User: How can a nanobody grip a site made mostly of β-strands, where small nonpolar side chains lie among lysines and acidic residues? It has to cover the greasy parts without stranding the charges. My target is an EfeO-type cupredoxin-like domain-containing protein from unclassified Elusimicrobiota.

Target sequence: MNKLWVFFAVLLTVNLANAADMEFTVVAIESEGAKFWIPGSLIVKKGSKVKINRVNAIKSEPNTHGYAIDEFGIKQVIARGEPKAVTFTADKTGLFAIYCHQHPKHIGGQLLVIDK

Starting nanobody: QVQLVESGGGLVQPGGSLRLSCAASGFASPILVAGWYRQAPGKQRELVARFIIFANADYADSVKGRFTISGDNAKNTVYLQMNSLKPEDTAVYYCNAYDFGGLDTDEVYDYWGQGTQVTVSS

The predicted pose of the binder on its target:
């Protein structure tokens, strides 16, 4: 039956075509009087479908913390215990700031997109 | 299929202890944020304890010092250790936890179990 061969070919192509996807989880914490995301910096390949899960564990007020990467249109406020996710395609190479857009004194990080 | 299943409830005398378990199956992510809630007949559901990874747990004032929330990410399970139980702890206990989903969504949903009965009576 020719239908079994079509099924196997579809399975093989799906598995090979989607190997570049990346998922990260970052947690906002408070330590030594500073509020920041950990890990604060991320590295991905150009063309990757990227997902960033954000969990805010900051207890002291204000217990919200911003997560922004301007070059990819990311700007969200995450409240303690109310996690959010964001997806995007890393379609340009470079080094991009990751920062809290609510408070400029918070420690920031970087997104590095490499061309490989 | 995504599910949370509570277990470990039962009938116990005042001053006794129980350990509740909440096992997650079908989640696309580890458990990073979860909680235990309870509802007694005729009352509103109330938060008992909340787990957030890398944070001190939150507790209702009525259970502080007696109850402890913990997690085991290897088993995708959240626990509630209940010590020095009192008749006013009698309720159906529910767990919830957040699933972050896969790469094809940026929606984050919390799920609820069906509940486990805890009865404290002499």
């Amino acid at each position: 039956m020719n239908k079994l061969w079509v099924f196997f070919a579809v399975l093989l192509t799906v598995n090979l075509a989607n190997a570049a996807d990346m998922e990260f989880t970052v947690v906002a914490i408070e330590s030594e009087g500073a509020k920041f995301w950990i890990p604060g910096s991320l590295i991905v390949k150009k063309g990757s479908k990227v997902k960033i899960n954000r969990v805010n564990a900051i207890k002291s007020e204000p217990n919200t913390h911003g997560y922004a990467i301007d070059e990819f249109g990311i700007k969200q406020v995450i409240a303690r215990g109310e996690p959010k996710a964001v997806t995007f395609t890393a379609d340009k190479t470079g080094l991009f700031a990751i920062y809290c857009h609510q408070h400029p004194k918070h420690i920031g990080g970087q997104l590095l997109v490499i061309d490989k | 299929q995504v599910q949370l299943v509570e277990s470990g409830g039962g009938l116990v005398q005042p001053g006794g202890s129980l350990r509740l378990s909440c096992a997650a199956s079908g989640f696309a992510s580890p458990i990073l944020v979860a909680g235990w809630y309870r509802q007694a007949p005729g009352k509103q559901r109330e938060l008992v304890a909340r787990f957030i990874i890398f944070a001190n747990a939150d507790y209702a004032d009525s259970v502080k010092g007696r109850f402890t929330i913990s997690g085991d990410n290897a088993k995708n399970t959240v626990y509630l250790q209940m010590n020095s139980l009192k008749p006013e702890d009698t309720a159906v206990y529910y767990c919830n936890a957040y699933d972050f989903g896969g790469l094809d969504t940026d929606e984050v949903y919390d799920y609820w179990g069906q509940g486990t009965q805890v009865t404290v009576s002499s």

Model: All structures and binding outcomes here are computed, not measured. Numbering runs sequentially along each chain, without an antibody scheme. The nanobody's CDR1 and CDR2 start near target Val27, Val55 and Ala57, while its CDR3 reaches from target Pro83 to Lys51. Each design is compared with its parent, the best so far.

User: What does p.Val33Tyr/p.Leu103Gly/p.Asp106Ile do to the nanobody?

Model: It is expected to hurt badly. In the parent, binder Val33 rests against target Val55, Gly81 and Pro83, binder Leu103 against target Asp21, Glu23 and Lys51, and binder Asp106 against target Ala85 and Val86. The design has no reliable placement, so crowding by tyrosine or loss of the leucine are only possible explanations.

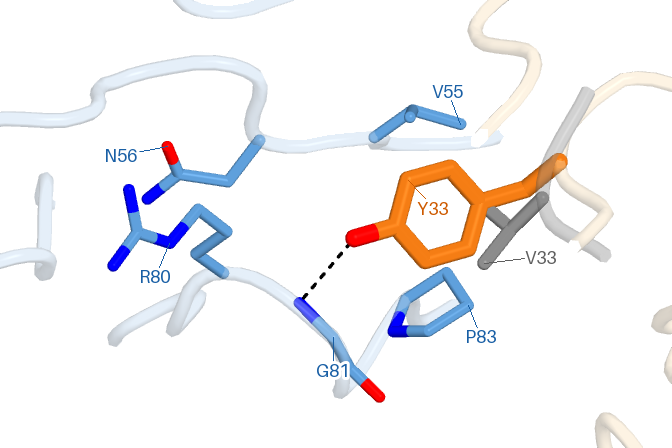
Close-up of p.Val33Tyr near target Val55, Gly81 and Pro83, with the old side chain gray, the new one orange and target residues blue. Only one of the repeated predictions is pictured each time, with dashes for its possible hydrogen bonds; the text counts only contacts that most of the models share.

User: And p.Phe100Leu/p.Gly101Ser/p.Leu103Ile?

Model: This is also expected to hurt greatly. The nanobody shifts: its Leu100 misses target Val55, which the phenylalanine reached, and its Ile103 only grazes target Thr87. Binder Thr105 loses its backbone hydrogen bond to target Lys51. CDR3 seems to be displaced, though no single mutation can be blamed.

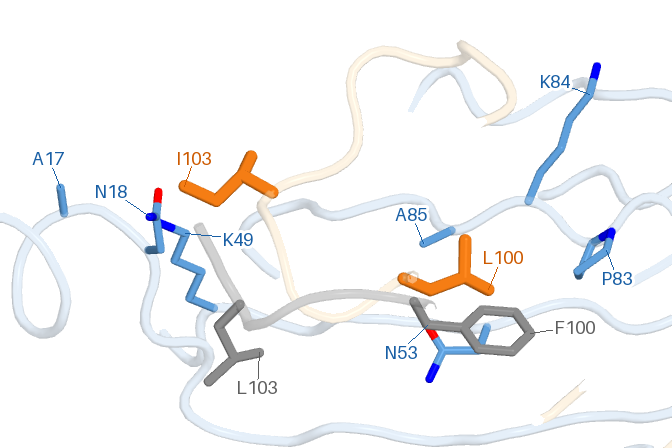
Close-up of p.Phe100Leu/p.Leu103Ile with target Lys49, Asn53 and Pro83.

User: What about p.Tyr98Gln/p.Phe100Asn/p.Gly102Ser?

Model: Expect it to hurt severely. The parent's Tyr98 and Phe100 both lean on target Pro83, and aromatic faces generally suit a proline ring. Small amides plausibly cover it less well, but the modelled complex is too uncertain to show that.

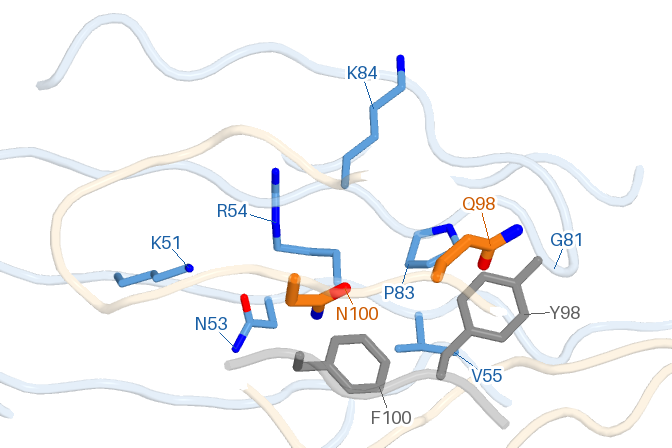
Close-up of p.Tyr98Gln/p.Phe100Asn with target Asn53, Val55 and Pro83.

User: How does p.Ala55Ile/p.Ala57Thr/p.Gly102Ser/p.Leu103Pro fare?

Model: It is expected to make little difference. Binder Thr57 gains a backbone hydrogen bond to target Lys59, and binder Asn56 bonds to target Ala57 and Arg80. However, binder Phe54 leaves target Val27, and binder Pro103 trades the leucine's contacts for a backbone bond with target Ala20. Gains and losses may cancel, and the parent stays.

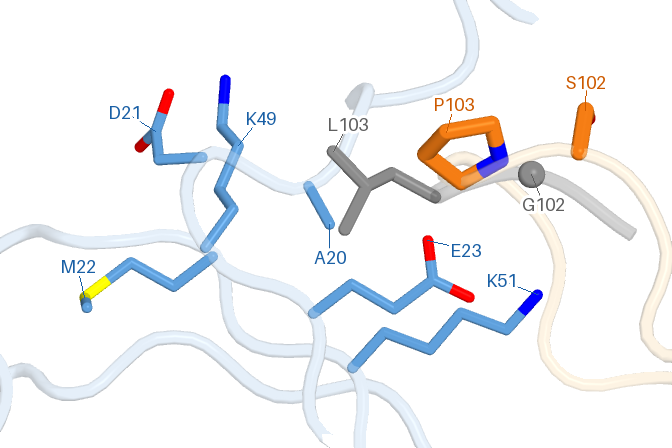
Close-up of p.Gly102Ser/p.Leu103Pro with target Ala20, Asp21 and Lys51.

User: Next, p.Ile53Tyr/p.Asn56Phe/p.Gly101Glu/p.Asp104Asn?

Model: That combination is expected to hurt. Binder Phe56 spreads over target Ala57, Ile58, Lys59 and Arg80, but binder Tyr53 finds no lasting partner. Binder Glu101 lacks the glycine's backbone bond to target Lys51, although binder Glu107 gains one. Binder Ile52 and Asp106 slip off target Arg80 and Val86, respectively. The new aromatic contact apparently cannot offset the disturbance.

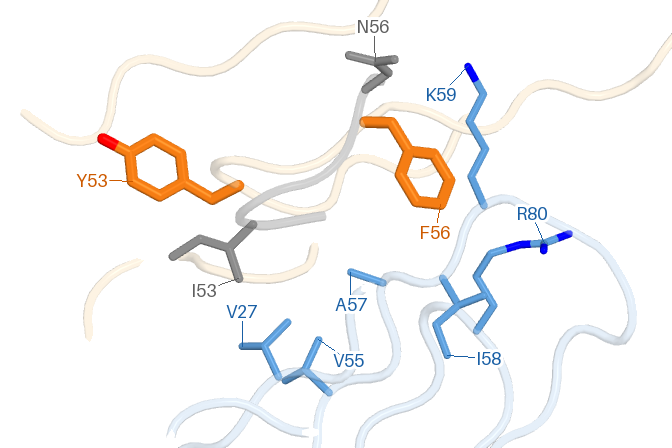
Close-up of p.Ile53Tyr/p.Asn56Phe with target Val27, Ala57, Lys59 and Arg80.

User: What happens with p.Leu32Ala/p.Tyr98Trp/p.Phe100Met/p.Gly102His?

Model: The expected effect is about neutral. Binder Ala32 and Met100 give up close contact with target Val55, while binder Trp98 covers target Glu82 as well as Pro83. Binder Met100 and His102 keep their backbone bonds to target Lys51. With those preserved, some loss at Val55 seems tolerable.

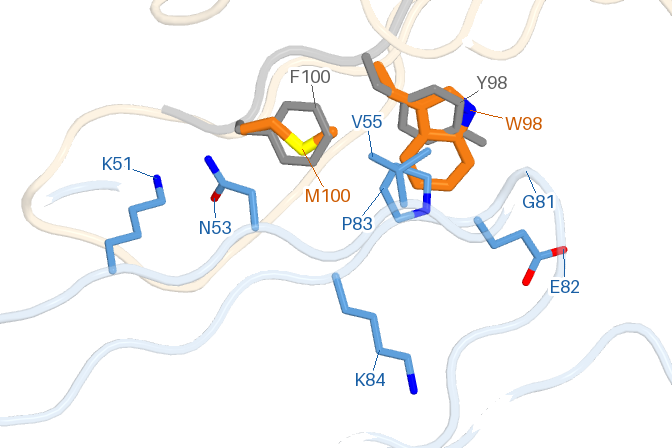
Close-up of p.Tyr98Trp/p.Phe100Met with target Val55, Glu82 and Pro83.

User: And p.Val33Pro/p.Phe100Leu/p.Leu103Phe/p.Asp104Leu?

Model: These are expected to hurt a great deal. No dependable binding arrangement emerges. The mutations alter binder Val33 and Phe100, which both meet target Val55 and Pro83, and remove an acid near target Lys49. Proline also restricts the backbone, so several causes are possible.

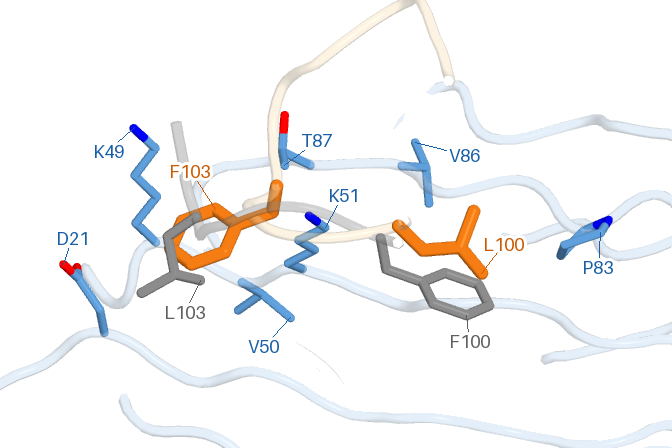
Close-up of p.Phe100Leu/p.Leu103Phe laid onto the parent's pose, with target Lys49, Lys51 and Pro83.

User: What of p.Ile52Val/p.Phe100Glu/p.Leu103Tyr?

Model: Again, it is expected to hurt sharply, and the nanobody's position becomes uncertain. Binder Ile52, which meets target Ala57, Arg80 and Gly81, is shortened, and a charge replaces the ring beside target Val55 and Pro83. Burying glutamate there could be costly, though that is an inference.

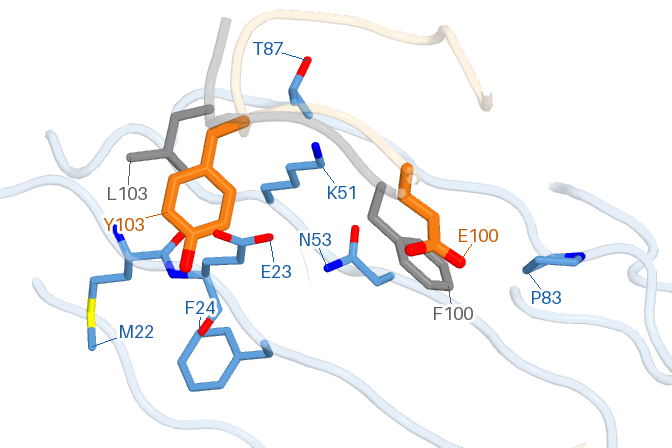
Close-up of p.Phe100Glu/p.Leu103Tyr laid onto the parent's pose, with target Glu23, Lys51 and Pro83.

User: How about p.Leu32Thr/p.Phe100Trp/p.Leu103Asn?

Model: It is expected to neither help nor hurt appreciably. Binder Trp100 preserves the phenylalanine's contacts. Binder Thr32 only brushes target Val55, and binder Asn103 keeps just target Asp21, but binder Asp106 gains hydrogen bonds to target Thr87, perhaps compensating.

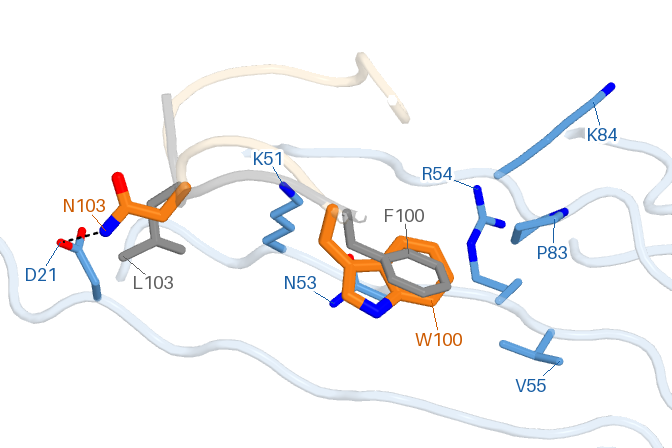
Close-up of p.Phe100Trp/p.Leu103Asn with target Asp21, Asn53, Val55 and Pro83.

User: And p.Asn56Arg/p.Phe100Tyr/p.Val108Ala?

Model: This design is expected to hurt binding. It does add hydrogen bonds, from binder Arg56 to target Arg80, binder Tyr100 to target Arg54 and binder Thr105 to target Lys51. Yet binder Ala108 no longer reaches target Lys84 and Ala85. That lost coverage, or the two arginines close together, may outweigh the bonds.

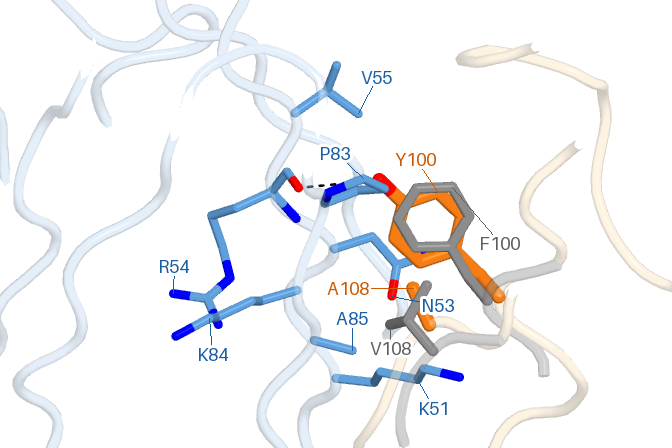
Close-up of p.Phe100Tyr/p.Val108Ala with target Arg54, Pro83, Lys84 and Ala85.

User: What does p.Gly102Ser do alone?

Model: Essentially no change is expected. Binder Ser102 makes the same backbone hydrogen bond to target Lys51 as glycine. A bond through the main chain needs no particular side chain, which fits histidine keeping it too.

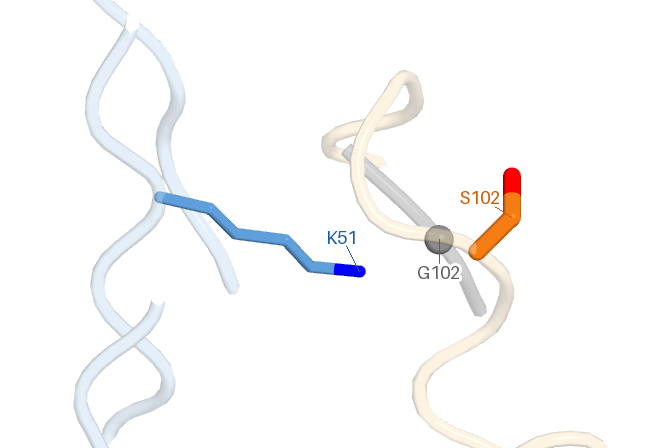
Close-up of p.Gly102Ser with target Lys51.

User: And p.Leu103Ile alone?

Model: It is expected to help, and this design becomes the parent. Binder Ile103 stays against target Asp21 and Lys51 and now lies along Lys49, giving up the backbone bond to that residue and the contact with Glu23. Its branched shape may fit the lysines' hydrocarbon stems better. The earlier setback involving this mutation therefore probably arose from its companions or their combination.

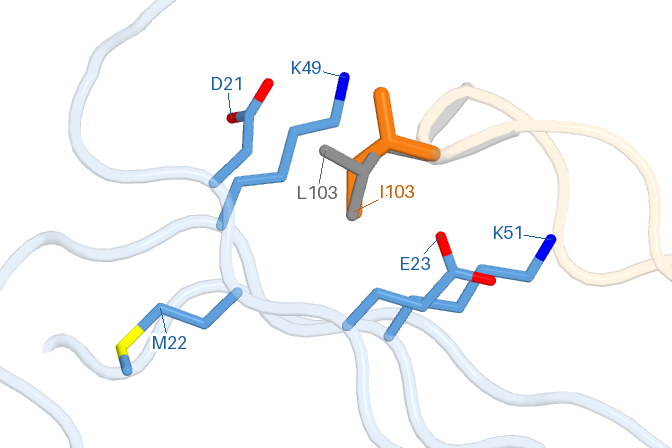
Close-up of p.Leu103Ile with target Asp21, Lys49 and Lys51.

User: From that parent, what about p.Leu32His/p.Phe54Tyr/p.Ala57Thr?

Model: Together they are expected to help, and all three carry forward. The nanobody shifts, with its His32 leaving target Val55 to touch and hydrogen-bond with Thr25. Binder Tyr54 extends from target Val27 to Ile38 and Pro39, while binder Thr57 has no stable contact. Binder Ile52 moves from target Arg80 onto Val27 and Val55, binder Val33 leaves target Gly81 and Pro83, and binder Tyr98 bonds to that glycine's backbone. Better nonpolar coverage is a plausible cause, but the credit belongs to the set.

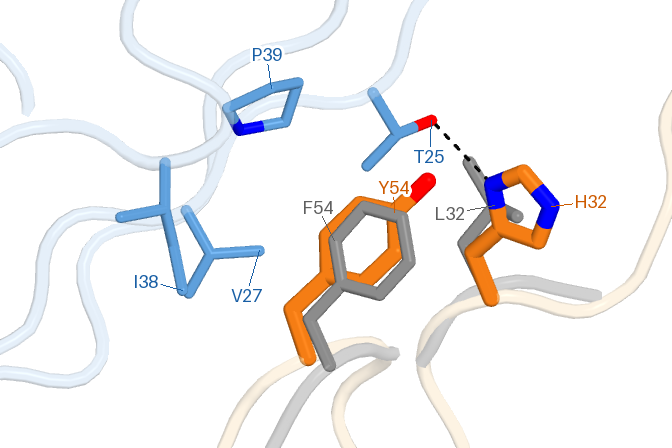
Close-up of p.Leu32His/p.Phe54Tyr with the old binder laid onto the new pose, showing target Thr25, Val27, Ile38 and Pro39.

User: Then p.Ala55Val/p.Asn56Pro/p.Gly102Ser/p.Asp110Ser?

Model: This set is expected to help as well, making it the new parent. Direct contacts explain little: binder Val55 only skims target Val27 and Ile29, binder Pro56 and Ser110 have no consistent partners, and binder Ser102 keeps its bond to target Lys51. Binder Tyr54 does gain a hydrogen bond to the backbone of target Thr25, so the neighboring valine and proline may be steadying CDR2.

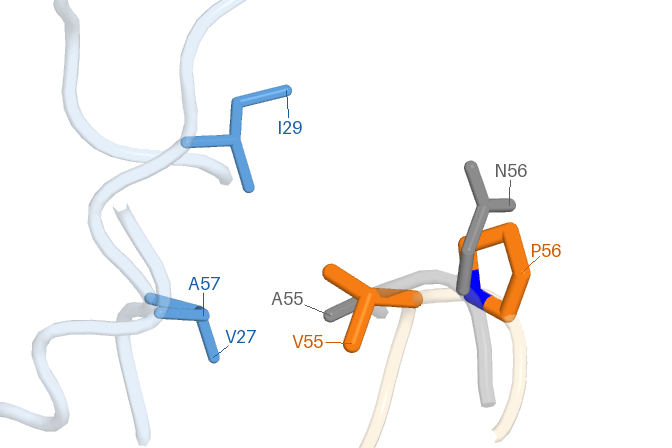
Close-up of p.Ala55Val/p.Asn56Pro with target Val27, Ile29 and Ala57.

User: What follows from p.Val33Trp/p.Ile52Arg/p.Tyr98Gln/p.Val108Ser?

Model: It is expected to hurt heavily. The parent's Val33 and Ile52 sit against target Val55, and its Tyr98 and Val108 against target Pro83. Adding bulk and charge at the first patch while making the second more polar could spoil both, but there is no trustworthy structure to check.

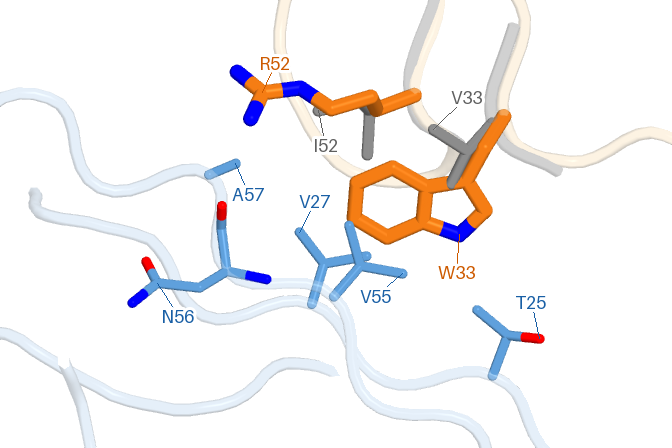
Close-up of p.Val33Trp/p.Ile52Arg laid onto the parent's pose, with target Val27, Val55 and Ala57.

User: And p.Phe100Trp by itself?

Model: Binding is expected to stay about level. Binder Trp100 meets target Asn53, Val55 and Pro83 and retains the backbone bond to Lys51. The larger ring fits but finds no new partner, so the parent keeps phenylalanine.

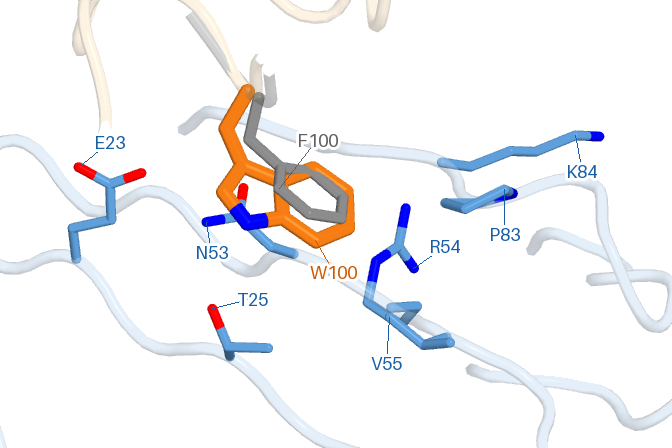
Close-up of p.Phe100Trp with target Asn53, Val55 and Pro83.

User: What about p.Tyr98Asn?

Model: Little change is expected, and it is not carried forward. Binder Asn98 still touches target Pro83, although the bond to target Gly81 disappears and binder Tyr54 loses target Val27. The ring at binder position 98 thus seems dispensable, suggesting that the designs with glutamine there suffered mainly from their other mutations.

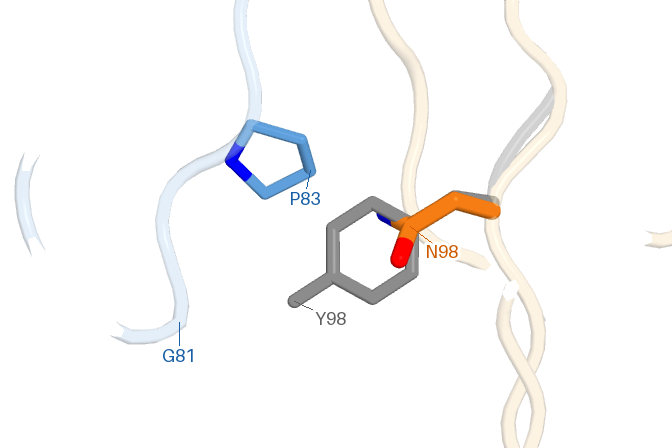
Close-up of p.Tyr98Asn with target Gly81 and Pro83.

User: And p.Ser29Asp/p.Phe100Leu/p.Thr105Asn/p.Asp106Asn?

Model: Those are expected to hurt markedly. Binder Asp29 brings a like charge near target Glu23. Binder Leu100 loses target Val55 and Pro83, binder Asn105 lacks the backbone bond to target Lys51, and binder Asn106 loses target Val86. Binder His32 and Tyr54 also loosen from target Thr25. Repulsion and a weakened CDR3 fit may both contribute.

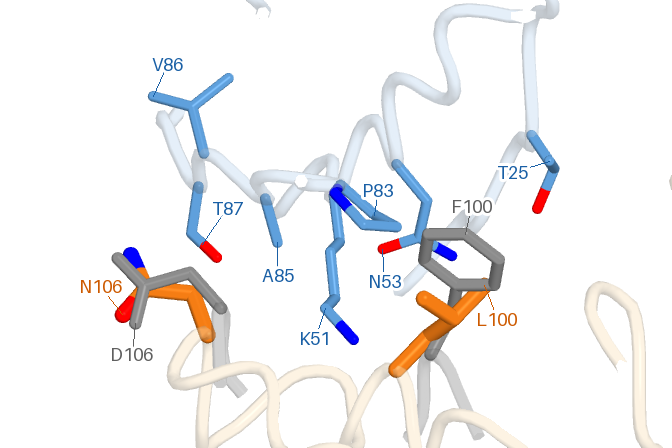
Close-up of p.Phe100Leu/p.Asp106Asn with target Asn53, Pro83, Ala85 and Val86.

User: Which design is best overall, and what does this target want?

Model: The best carries p.Leu32His/p.Phe54Tyr/p.Ala55Val/p.Asn56Pro/p.Ala57Thr/p.Gly102Ser/p.Leu103Ile/p.Asp110Ser. It is predicted to bind far better than the start, with a confidently modelled interface.

Final nanobody: QVQLVESGGGLVQPGGSLRLSCAASGFASPIHVAGWYRQAPGKQRELVARFIIYVPTDYADSVKGRFTISGDNAKNTVYLQMNSLKPEDTAVYYCNAYDFGSIDTDEVYSYWGQGTQVTVSS

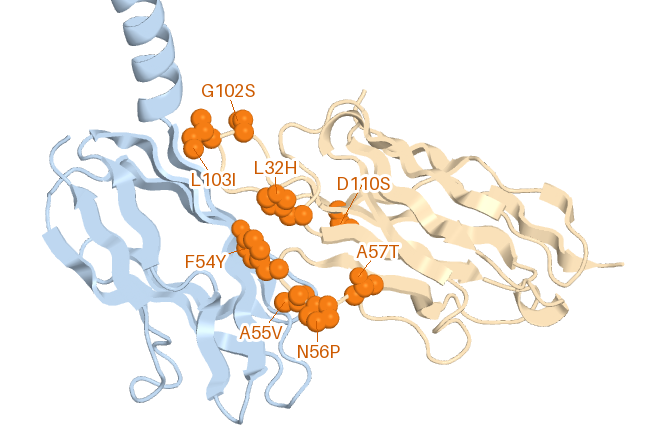
The whole final complex, with the target pale blue, the binder pale orange and side chains that differ from the start as orange spheres.

The predictions favor a CDR3 whose residues 100, 101, 102 and 105 hold target Lys51 through backbone hydrogen bonds. Binder position 103 does best with isoleucine against target Lys49 and Lys51, the only gain traced to a single mutation. Position 100 suits phenylalanine or tryptophan over target Asn53, Val55 and Pro83, with methionine tolerated in one combination. Binder positions 98 and 102 allow more variety.

They also favor compact nonpolar side chains at binder 33, 52 and 108, covering target Val27, Val55 and Pro83 to Ala85. Binder His32 and Tyr54 offer rings that hydrogen-bond to target Thr25, with the tyrosine also covering Val27, Ile38 and Pro39. In the final model, binder Asp58 and Asp104 form salt bridges with target Lys59 and Lys49, respectively.

On the evidence of combined mutations only, the predictions argue against leucine, asparagine or glutamate at binder 100, bulky residues or proline at 33, shrinking 108, acid near target Glu23, and changes that break the backbone bonds of binder 101 or 105 to target Lys51.